Side-chain edits in an antibody Fv against a Gfo/Idh/MocA family protein

The target is a bacterial Gfo/Idh/MocA family protein: MEKIKVGIIGTGFIGPTHIEAIRRLGFVEVYALAGSSQDLAEEKAAKLGIQNAYGDYREMLKNKEIQVVHNCTPNHLHFEINRDIILAGKLPLMKD

The starting Fv, with heavy (HC) and light (LC) chains each numbered sequentially, is: VH: EVQLQQSGAELVKPGASVKLSCTASGFLIFEHVMHWVKQRPEQGLEWIGRILLYDDLIKYDPKFQGKATITADTSSNSAYLQLSSLTSEDTAVYYCSRSNDFGGLDYWGQGTLVTVSA VL: DIQMTQSPSSLSASLGGKVTITCKASQDISRKLAWYQHKPGKGPRLLIHYSSYLQPGIPSRFSGSGSGRDYSFSISNLEPEDIATYYCLQSFRSNTFGGGTKLEIK

Structure prediction before any mutation:
């Protein structure tokens, strides 16, 4: 059974513990990370063992392999970003 | 309320080093990307570098590689900028800032004037 | 290395008027572009981020647009408090300020 590929839209504080908790679900692959810049996203993805990094979450949303997006951004951005996730045909999950 | 309080003005001689501080209140510096920016008299803004202490991720503009050292300290909730081998070109106001999730520098310190005088 | 070309370097305009400032990046920066107001003796103030997102507390007479390499920033209904230098900043890879635009109001 193929794992569900998850993209994360995050701030600078997503850590190994959070990623490990997602991976322990067993049916989920943490496939992509979108950060505030391309180089920061690449550096953080490398440390977290995430194969795909994006400096712009909208570019991540174009990746058809991603089915679910975990929105870890501040509350005032949630509606705009979650709308974009839904319009991209993906399921938004929020950190709280 | 988020605030960034910077250390006071410095008057230093060429060839010396200086270490500037930026203390945060209202948030934990450990979890945020902190930046340093230079503004020379009559000149524009220049980005120096950034640190994300949580992940130990530090990056400098190539122009400041070897000139600037950025560090941060959880116990004091402060970021630091050290400038070495000072010359007159280092005379400037230095700002610290915090970035938001889109790379915008949304909170700024008041600036620290460094004057390098022979 | 991403270079930012900001135009014009200076502007003079009348109260109540409109000005437009542009920034061109040397490569696609995926809308990772912000606009700042800088007044002497103060730290810069973030006005707009992600090309067009107005920062909370900033008046709607400030606006931004653009994508790819080409970005613009406008101030409508100019007020005396708008006398400042304005900068763009790309944050896609590293960070690079534009050269700045000094705005005077006559």
């Amino acid at each position: 059974m193929e794992k569900i590929k998850v993209g994360i839209i995050g701030t600078g504080f997503i850590g190994p513990t959070h990623i490990e908790a997602i991976r322990r679900l067993g049916f989920v692959e943490v496939y992509a990370l979108a950060g505030s810049s391309q180089d920061l996203a690449e550096e953080k993805a490398a440390k977290l063992g995430i194969q795909n990094a994006y400096g712009d979450y909208r570019e991540m949303l174009k990746n058809k392999e991603i089915q679910v997006v975990h929105n870890c951004t501040p509350n005032h951005l949630h509606f705009e970003i979650n709308r974009d996730i839904i319009l991209a045909g993906k399921l938004p999950l929020m950190k709280d | 309320e988020v605030q960034l309080q910077q250390s006071g003005a410095e008057l230093v001689k060429p060839g010396a080093s200086v270490k500037l501080s930026c203390t945060a209140s209202g948030f934990l510096i450990f979890e945020h990307v902190m930046h340093w920016v230079k503004q020379r008299p009559e000149q524009g803004l220049e980005w120096i570098g950034r640190i994300l202490l949580y992940d130990d991720l530090i990056k400098y503009d190539p122009k400041f590689q070897g000139k600037a050292t950025i560090t941060a300290d959880t116990s004091s909730n402060s970021a630091y900028l050290q400038l070495s081998s000072l010359t007159s070109e280092d005379t400037a106001v230095y700002y610290c800032s915090r970035s938001n999730d889109f790379g915008g520098l949304d909170y700024w310190g008041q600036g620290t004037l460094v004057t390098v005088s022979a | 290395d991403i270079q930012m070309t900001q135009s014009p370097s200076s502007l003079s305009a009348s109260l109540g008027g409109k000005v437009t400032i542009t920034c061109k990046a040397s490569q696609d920066i995926s809308r990772k572009l912000a606009w700042y107001q800088h007044k002497p003796g103060k730290g810069p103030r973030l006005l707009i981020h992600y090309s067009s997102y107005l920062q909370p507390g900033i008046p709607s007479r400030f606006s931004g647009s653009g994508s790819g390499r080409d970005y613009s920033f406008s101030i409508s209904n100019l007020e005396p408090e708008d006398i400042a230098t304005y900068y763009c900043l790309q944050s896609f890879r590293s960070n690079t300020f534009g050269g700045g635009t000094k705005l005077e109001i006559k």

All structures and binding effects here are computed rather than measured, and may be mistaken.

LC R93A, in CDR-L3, scores below the starting design. The arginine rests against target Gln38 and forms a salt bridge with Glu42, whereas alanine only grazes Asp39. HC Leu52 also loses contact with target Gly12. The position probably benefits from a long side chain, a positive charge or both, and the starting design remains the incumbent.

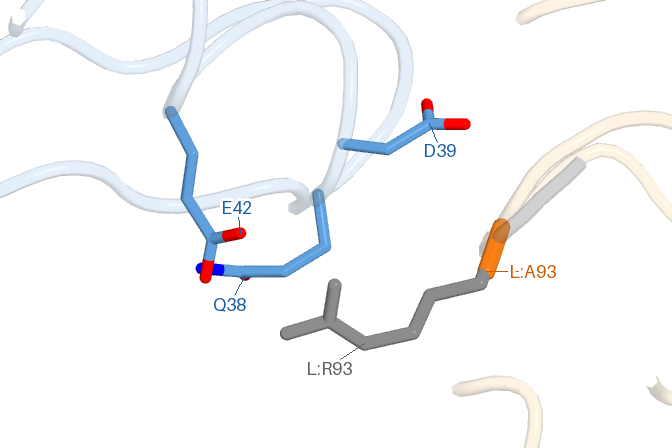
LC R93A is shown near target Gln38, Asp39 and Glu42, with the old side chain gray, the new one orange and the target blue. These views use one predicted model apiece and draw its polar contacts as dashes; only those that persist from model to model count as bonds in the text.

HC E31D, in CDR-H1, leaves predicted binding essentially unchanged. Both acids lie against target Phe13, so the extra methylene of glutamate seems unnecessary for this contact. The incumbent stays.

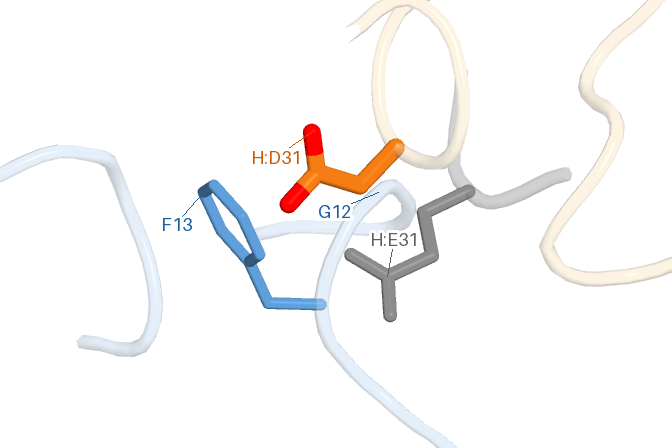
HC E31D is shown beside target Gly12 and Phe13.

The HC F102W mutant, altered in CDR-H3, scores level with the incumbent. Tryptophan meets the same target residues as phenylalanine, Tyr57 and Leu77, so the larger ring finds no new partner. A close approach of like charges between LC Arg31 and target Arg58 disappears without evident benefit, and the edit is not kept.

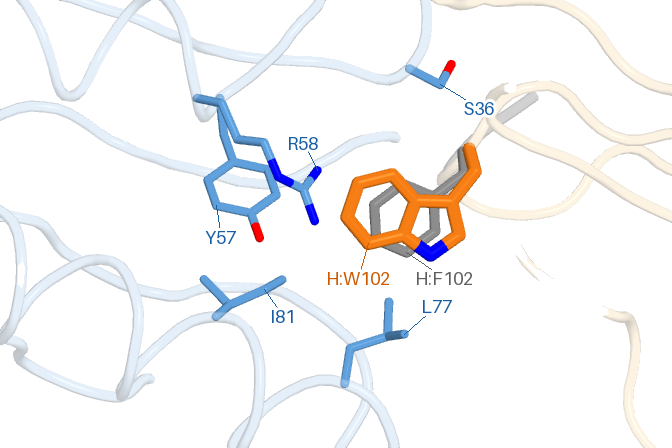
HC F102W is shown among target Ser36, Tyr57, Arg58, Leu77 and Ile81.

For HC G103P, the predicted effect is neutral. Glycine only brushes target Ser36, and proline has no lasting contact. HC Leu52, Lys59 and Asp101 lose their packing against target Gly12, Asp39 and Pro74, respectively, which suggests that these contacts contribute little. Glycine is retained.

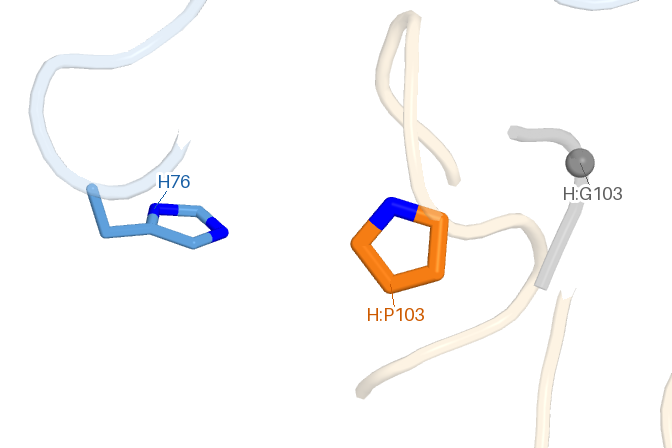
HC G103P is shown near target His76, with the old binder superimposed on the new pose.

HC L57Y, in CDR-H2, is predicted to diminish binding. Tyrosine touches the same stretch of target helix as leucine: Leu40, Glu43, Lys44 and Lys47. Around it, however, HC Asp55 loses its backbone hydrogen bond to target Lys47, HC Tyr54 shifts from target Gly15 to Gly12, and HC Asp101 leaves target Pro74. The bulkier ring may disturb how the loops sit, and leucine stays.

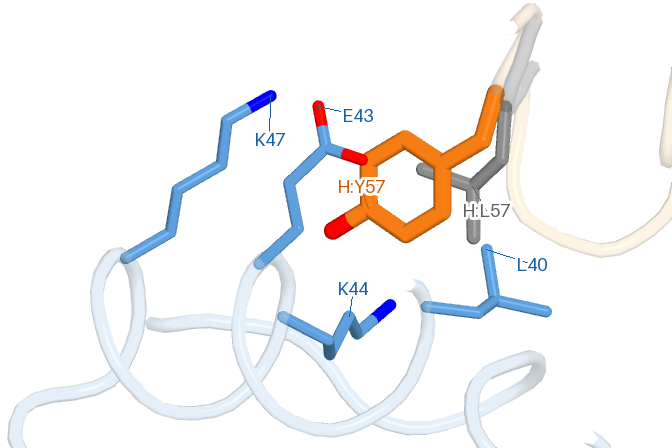
HC L57Y is shown against target Leu40, Glu43, Lys44 and Lys47, with the old binder superimposed on the new pose.

The mutant combining HC R50I and HC F102S is a poorer predicted binder. Isoleucine trades salt bridges to target Asp39 and Glu43 for nonpolar contact with Leu40. Serine gives up the ring that lies against target Tyr57 and Leu77 and scarcely reaches Ser36. Either loss could account for the result, and both edits are dropped.

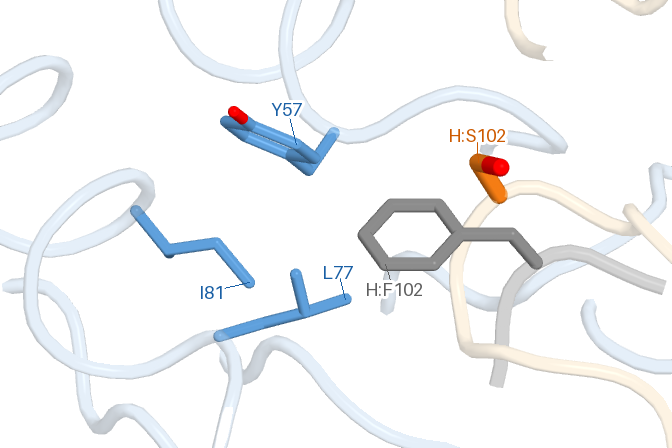
HC F102S is shown with target Tyr57, Leu77 and Ile81.

HC Y54F together with LC F92W scores above the incumbent. Without its hydroxyl, the HC ring keeps target Phe13 and Gly15 and adds Ile14, a plausible match for this nonpolar loop. The LC tryptophan preserves the packing and backbone-to-backbone hydrogen bond with target Gln38 while extending to Gly55. Nearby, LC Tyr53 settles against target Arg58, and LC Arg31 no longer crowds that like charge. The gain cannot be assigned to either edit alone, and both enter the new incumbent.

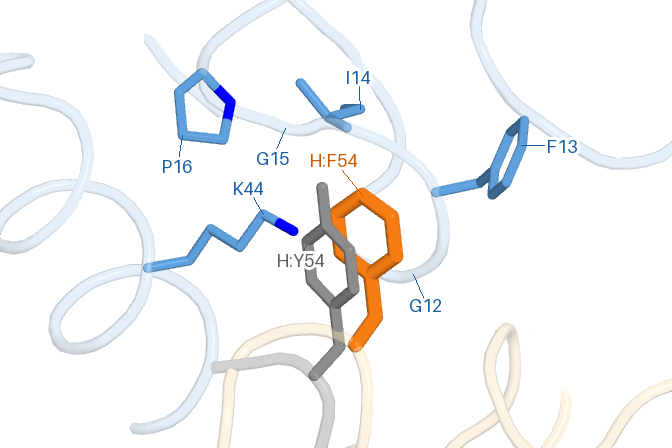
HC Y54F is shown beside the target loop from Gly12 to Pro16 and target Lys44.

Pairing LC Y53R with LC R93L makes no appreciable difference to predicted binding. In CDR-L2, arginine replaces the tyrosine's hydrogen bond and packing at target Arg58 with a salt bridge to Glu80. Leucine forfeits the salt bridge to target Glu42 but, unlike the earlier alanine, still packs against Gln38, and adds Asp39. The edits may each be neutral or may cancel, and the pair is set aside.

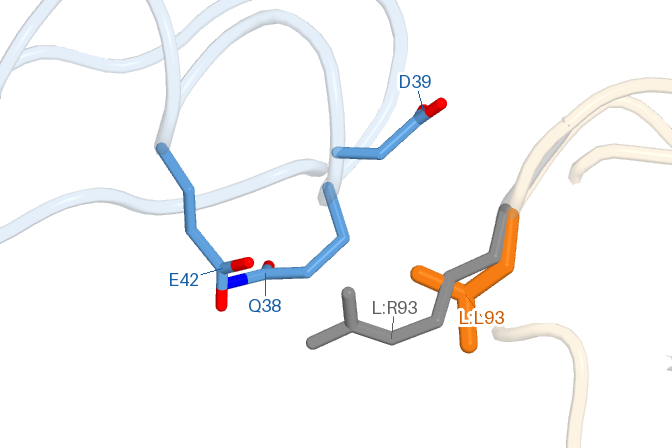
LC R93L is shown near target Gln38, Asp39 and Glu42.

HC E31S with LC S94R scores about the same as the incumbent. HC Ser31 still touches target Phe13, and LC Arg94 keeps the hydrogen bond to target Asp39, which comes from the binder's backbone and so need not depend on the side chain. HC Lys59 switches its salt bridge from target Asp39 to Glu43. Neither edit is carried forward.

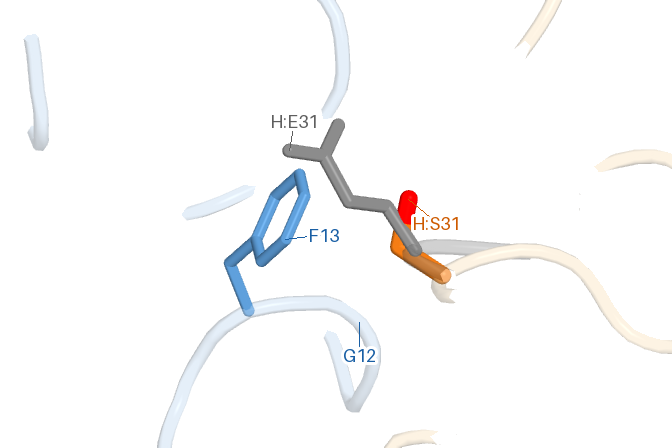
HC E31S is shown beside target Gly12 and Phe13.

HC E31D, now made on the updated incumbent, again has a neutral predicted effect. Contact with target Phe13 persists, while HC Phe102 loses target Tyr57 at no apparent cost. Glutamate stays, although the position seems tolerant of other polar side chains.

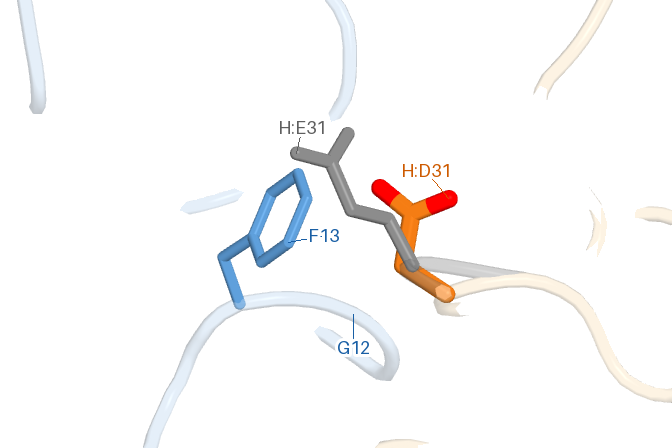
HC E31D is shown with target Gly12 and Phe13.

The mutant carrying HC D55I and HC G103A is a comparable predicted binder. Isoleucine stays against target Lys44 but loses the aspartate's salt bridge to it and the backbone hydrogen bond to Lys47. Alanine loses glycine's faint contact with target Ser36. New hydrogen bonds, from HC Asp101 to the backbone of target Gly12 and from LC Tyr50 to target Arg58, may compensate. The incumbent is unchanged.

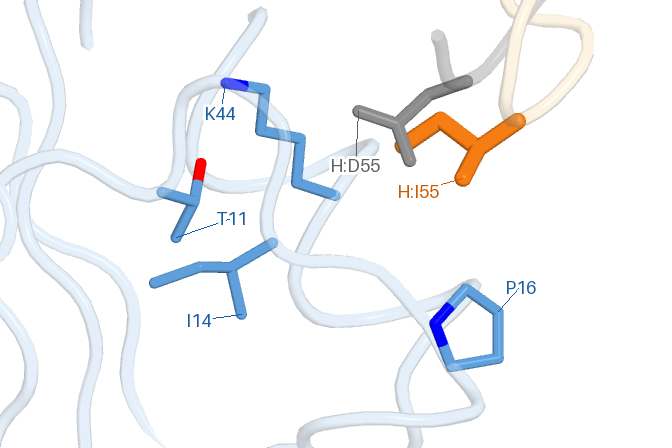
HC D55I is shown among target Thr11, Ile14, Pro16 and Lys44.

HC D101F, in CDR-H3, is predicted to boost binding. In the incumbent, the aspartate packs only against target Thr73. Phenylalanine keeps that contact and reaches target Ile9, Gly10, Thr11, Tyr57, Leu77 and Ile81, while neighbouring HC Phe102 gives up Tyr57. This largely nonpolar pocket probably suits an aromatic ring better than a carboxylate, which is costly to remove from water. The gain belongs to this single edit, which joins the incumbent.

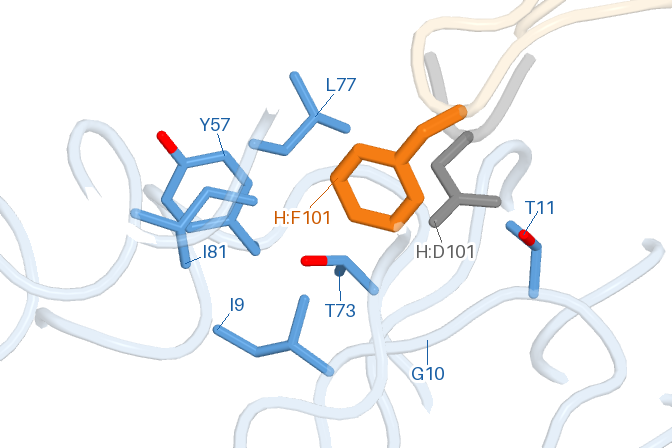
HC D101F is shown among target Ile9, Gly10, Thr11, Tyr57, Thr73, Leu77 and Ile81.

For LC K32Q with LC W92Q, the predicted effect is negative. The CDR-L1 lysine donates hydrogen bonds to the backbone of target Ser36 and Gly55 and lies along Asp56, whereas its replacement merely rests on Gly55. LC Gln92 still touches target Gln38 but lacks the tryptophan's backbone hydrogen bond and its reach to Gly55. The edits seem to loosen adjacent holds on the target, in unknown proportion, and both are discarded.

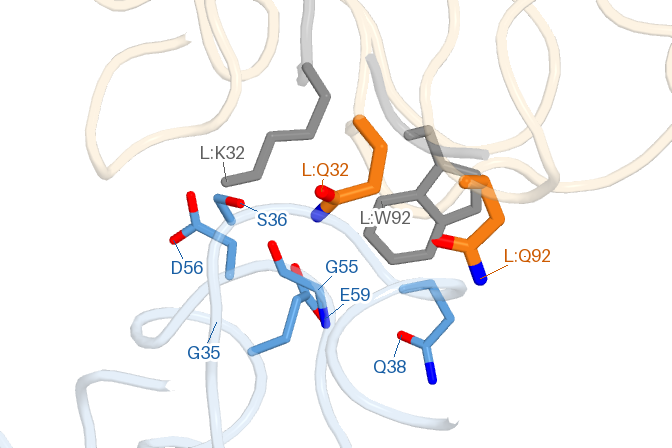
LC K32Q and LC W92Q are shown with target Gly35, Ser36, Gln38, Gly55, Asp56 and Glu59.

HC V33E combined with HC F101A scores below the incumbent. Where valine hardly meets target Leu40, glutamate packs against it and forms a hydrogen bond to Ser36. Alanine, however, vacates the pocket, leaving only glancing contacts with target Gly35, Ser36 and Leu77. Loss of the ring is a likely cause, but HC Arg50 also loses its salt bridge to target Asp39, and the new acid may share responsibility. Neither edit is kept.

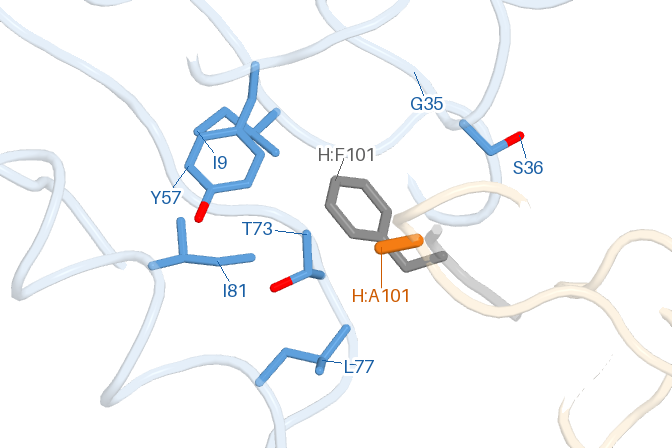
HC F101A is shown among target Ile9, Gly35, Ser36, Tyr57, Thr73, Leu77 and Ile81.

HC F54D with LC W92Q yields a poorer predicted binder. The phenylalanine covers target Gly12, Ile14 and Gly15 in the incumbent, while aspartate only skims Gly12 and Phe13. LC Gln92 this time makes backbone hydrogen bonds with both target Gln38 and Asp39, yet again loses Gly55. The added polar contact apparently cannot make up for removing both aromatic side chains, and the incumbent stands.

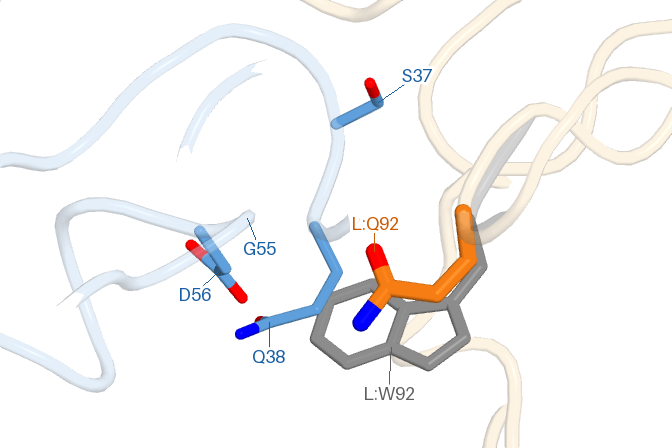
LC W92Q is shown near target Ser37, Gln38, Gly55 and Asp56.

HC N100H scores on a par with the incumbent. Asparagine and histidine alike make only marginal contact with target Ser36. Target Tyr57 passes from HC Phe101 to HC Phe102, and HC Phe101 also loses target Ile81, a rearrangement that seems tolerated. Asparagine is retained.

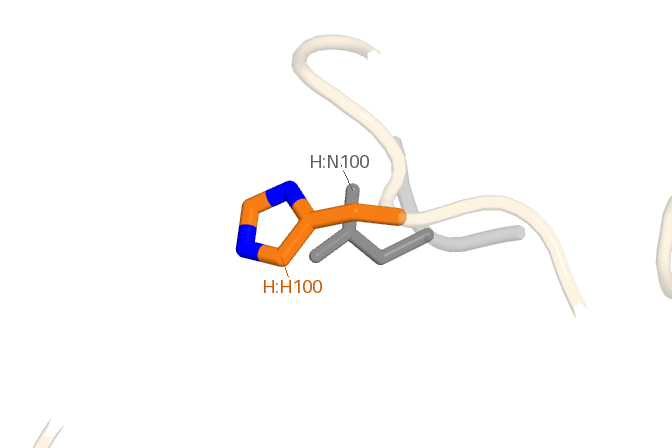
HC N100H is shown with no target residue close enough to be drawn.

For LC R31Y with LC Y53R, the predicted effect is positive. LC Arg31 has no stable partner, and the tyrosine replacing it only brushes target Asp56. LC Arg53 again exchanges contacts with target Arg58 for a salt bridge to Glu80. Positive charge may be better placed near that acid than at LC position 31, which earlier lay close to target Arg58. However, Y53R brings no net gain alongside R93L, and the contacts do not settle which edit matters here. Both are carried forward.

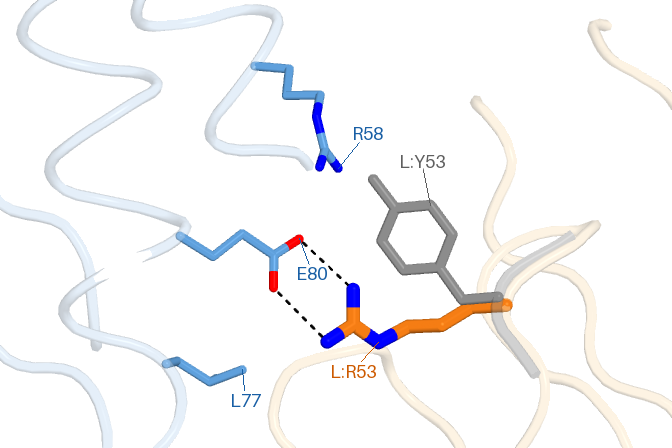
LC Y53R is shown with target Arg58, Leu77 and Glu80.

The best design overall carries HC Y54F and D101F with LC R31Y, Y53R and F92W. It is a far better predicted binder than the starting Fv, and its interface is modelled with confidence.

Its sequence is: VH: EVQLQQSGAELVKPGASVKLSCTASGFLIFEHVMHWVKQRPEQGLEWIGRILLFDDLIKYDPKFQGKATITADTSSNSAYLQLSSLTSEDTAVYYCSRSNFFGGLDYWGQGTLVTVSA VL: DIQMTQSPSSLSASLGGKVTITCKASQDISYKLAWYQHKPGKGPRLLIHYSSRLQPGIPSRFSGSGSGRDYSFSISNLEPEDIATYYCLQSWRSNTFGGGTKLEIK

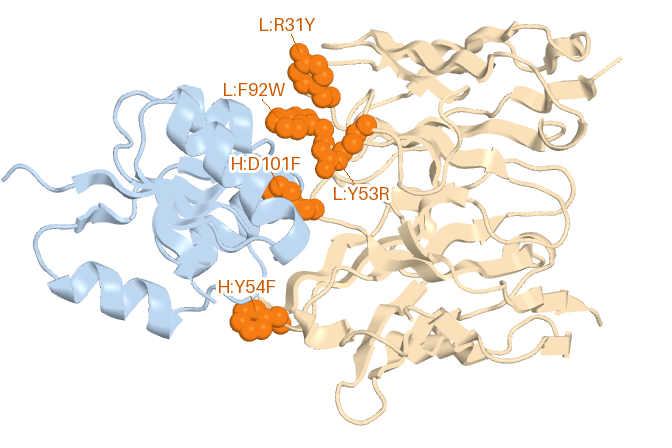
The whole final complex is shown with the target pale blue, the binder pale orange and the side chains that differ from the start as orange spheres.

Against this target, the predictions favor aromatic side chains on the nonpolar patches, with charged and hydrogen-bonding groups around them. The clearest preference is for phenylalanine at HC 101, in the pocket formed by target Ile9, Tyr57, Thr73, Leu77 and Ile81. Beside it, HC 102 accepts phenylalanine or tryptophan. Paired edits also support HC Phe54 on the target loop from Phe13 to Gly15, and LC Trp92 across target Gln38 and Gly55.

The favored polar contacts come mostly from basic side chains: HC Arg50 at target Asp39 and Glu43, LC Arg93 at target Glu42, LC Arg53 at target Glu80, and LC Lys32 at the backbone of target Ser36 and Gly55. Of these, only LC 93 is tested alone. HC 31, 100 and 103 tolerate the replacements tried, as do HC 55 and LC 94 within paired edits.

The predictions disfavor tyrosine in place of HC Leu57 and alanine at LC 93. On the evidence of paired edits, they also argue against removing HC Arg50 or LC Lys32, and against small or polar replacements for the rings at HC 54, 101 and 102 and LC 92.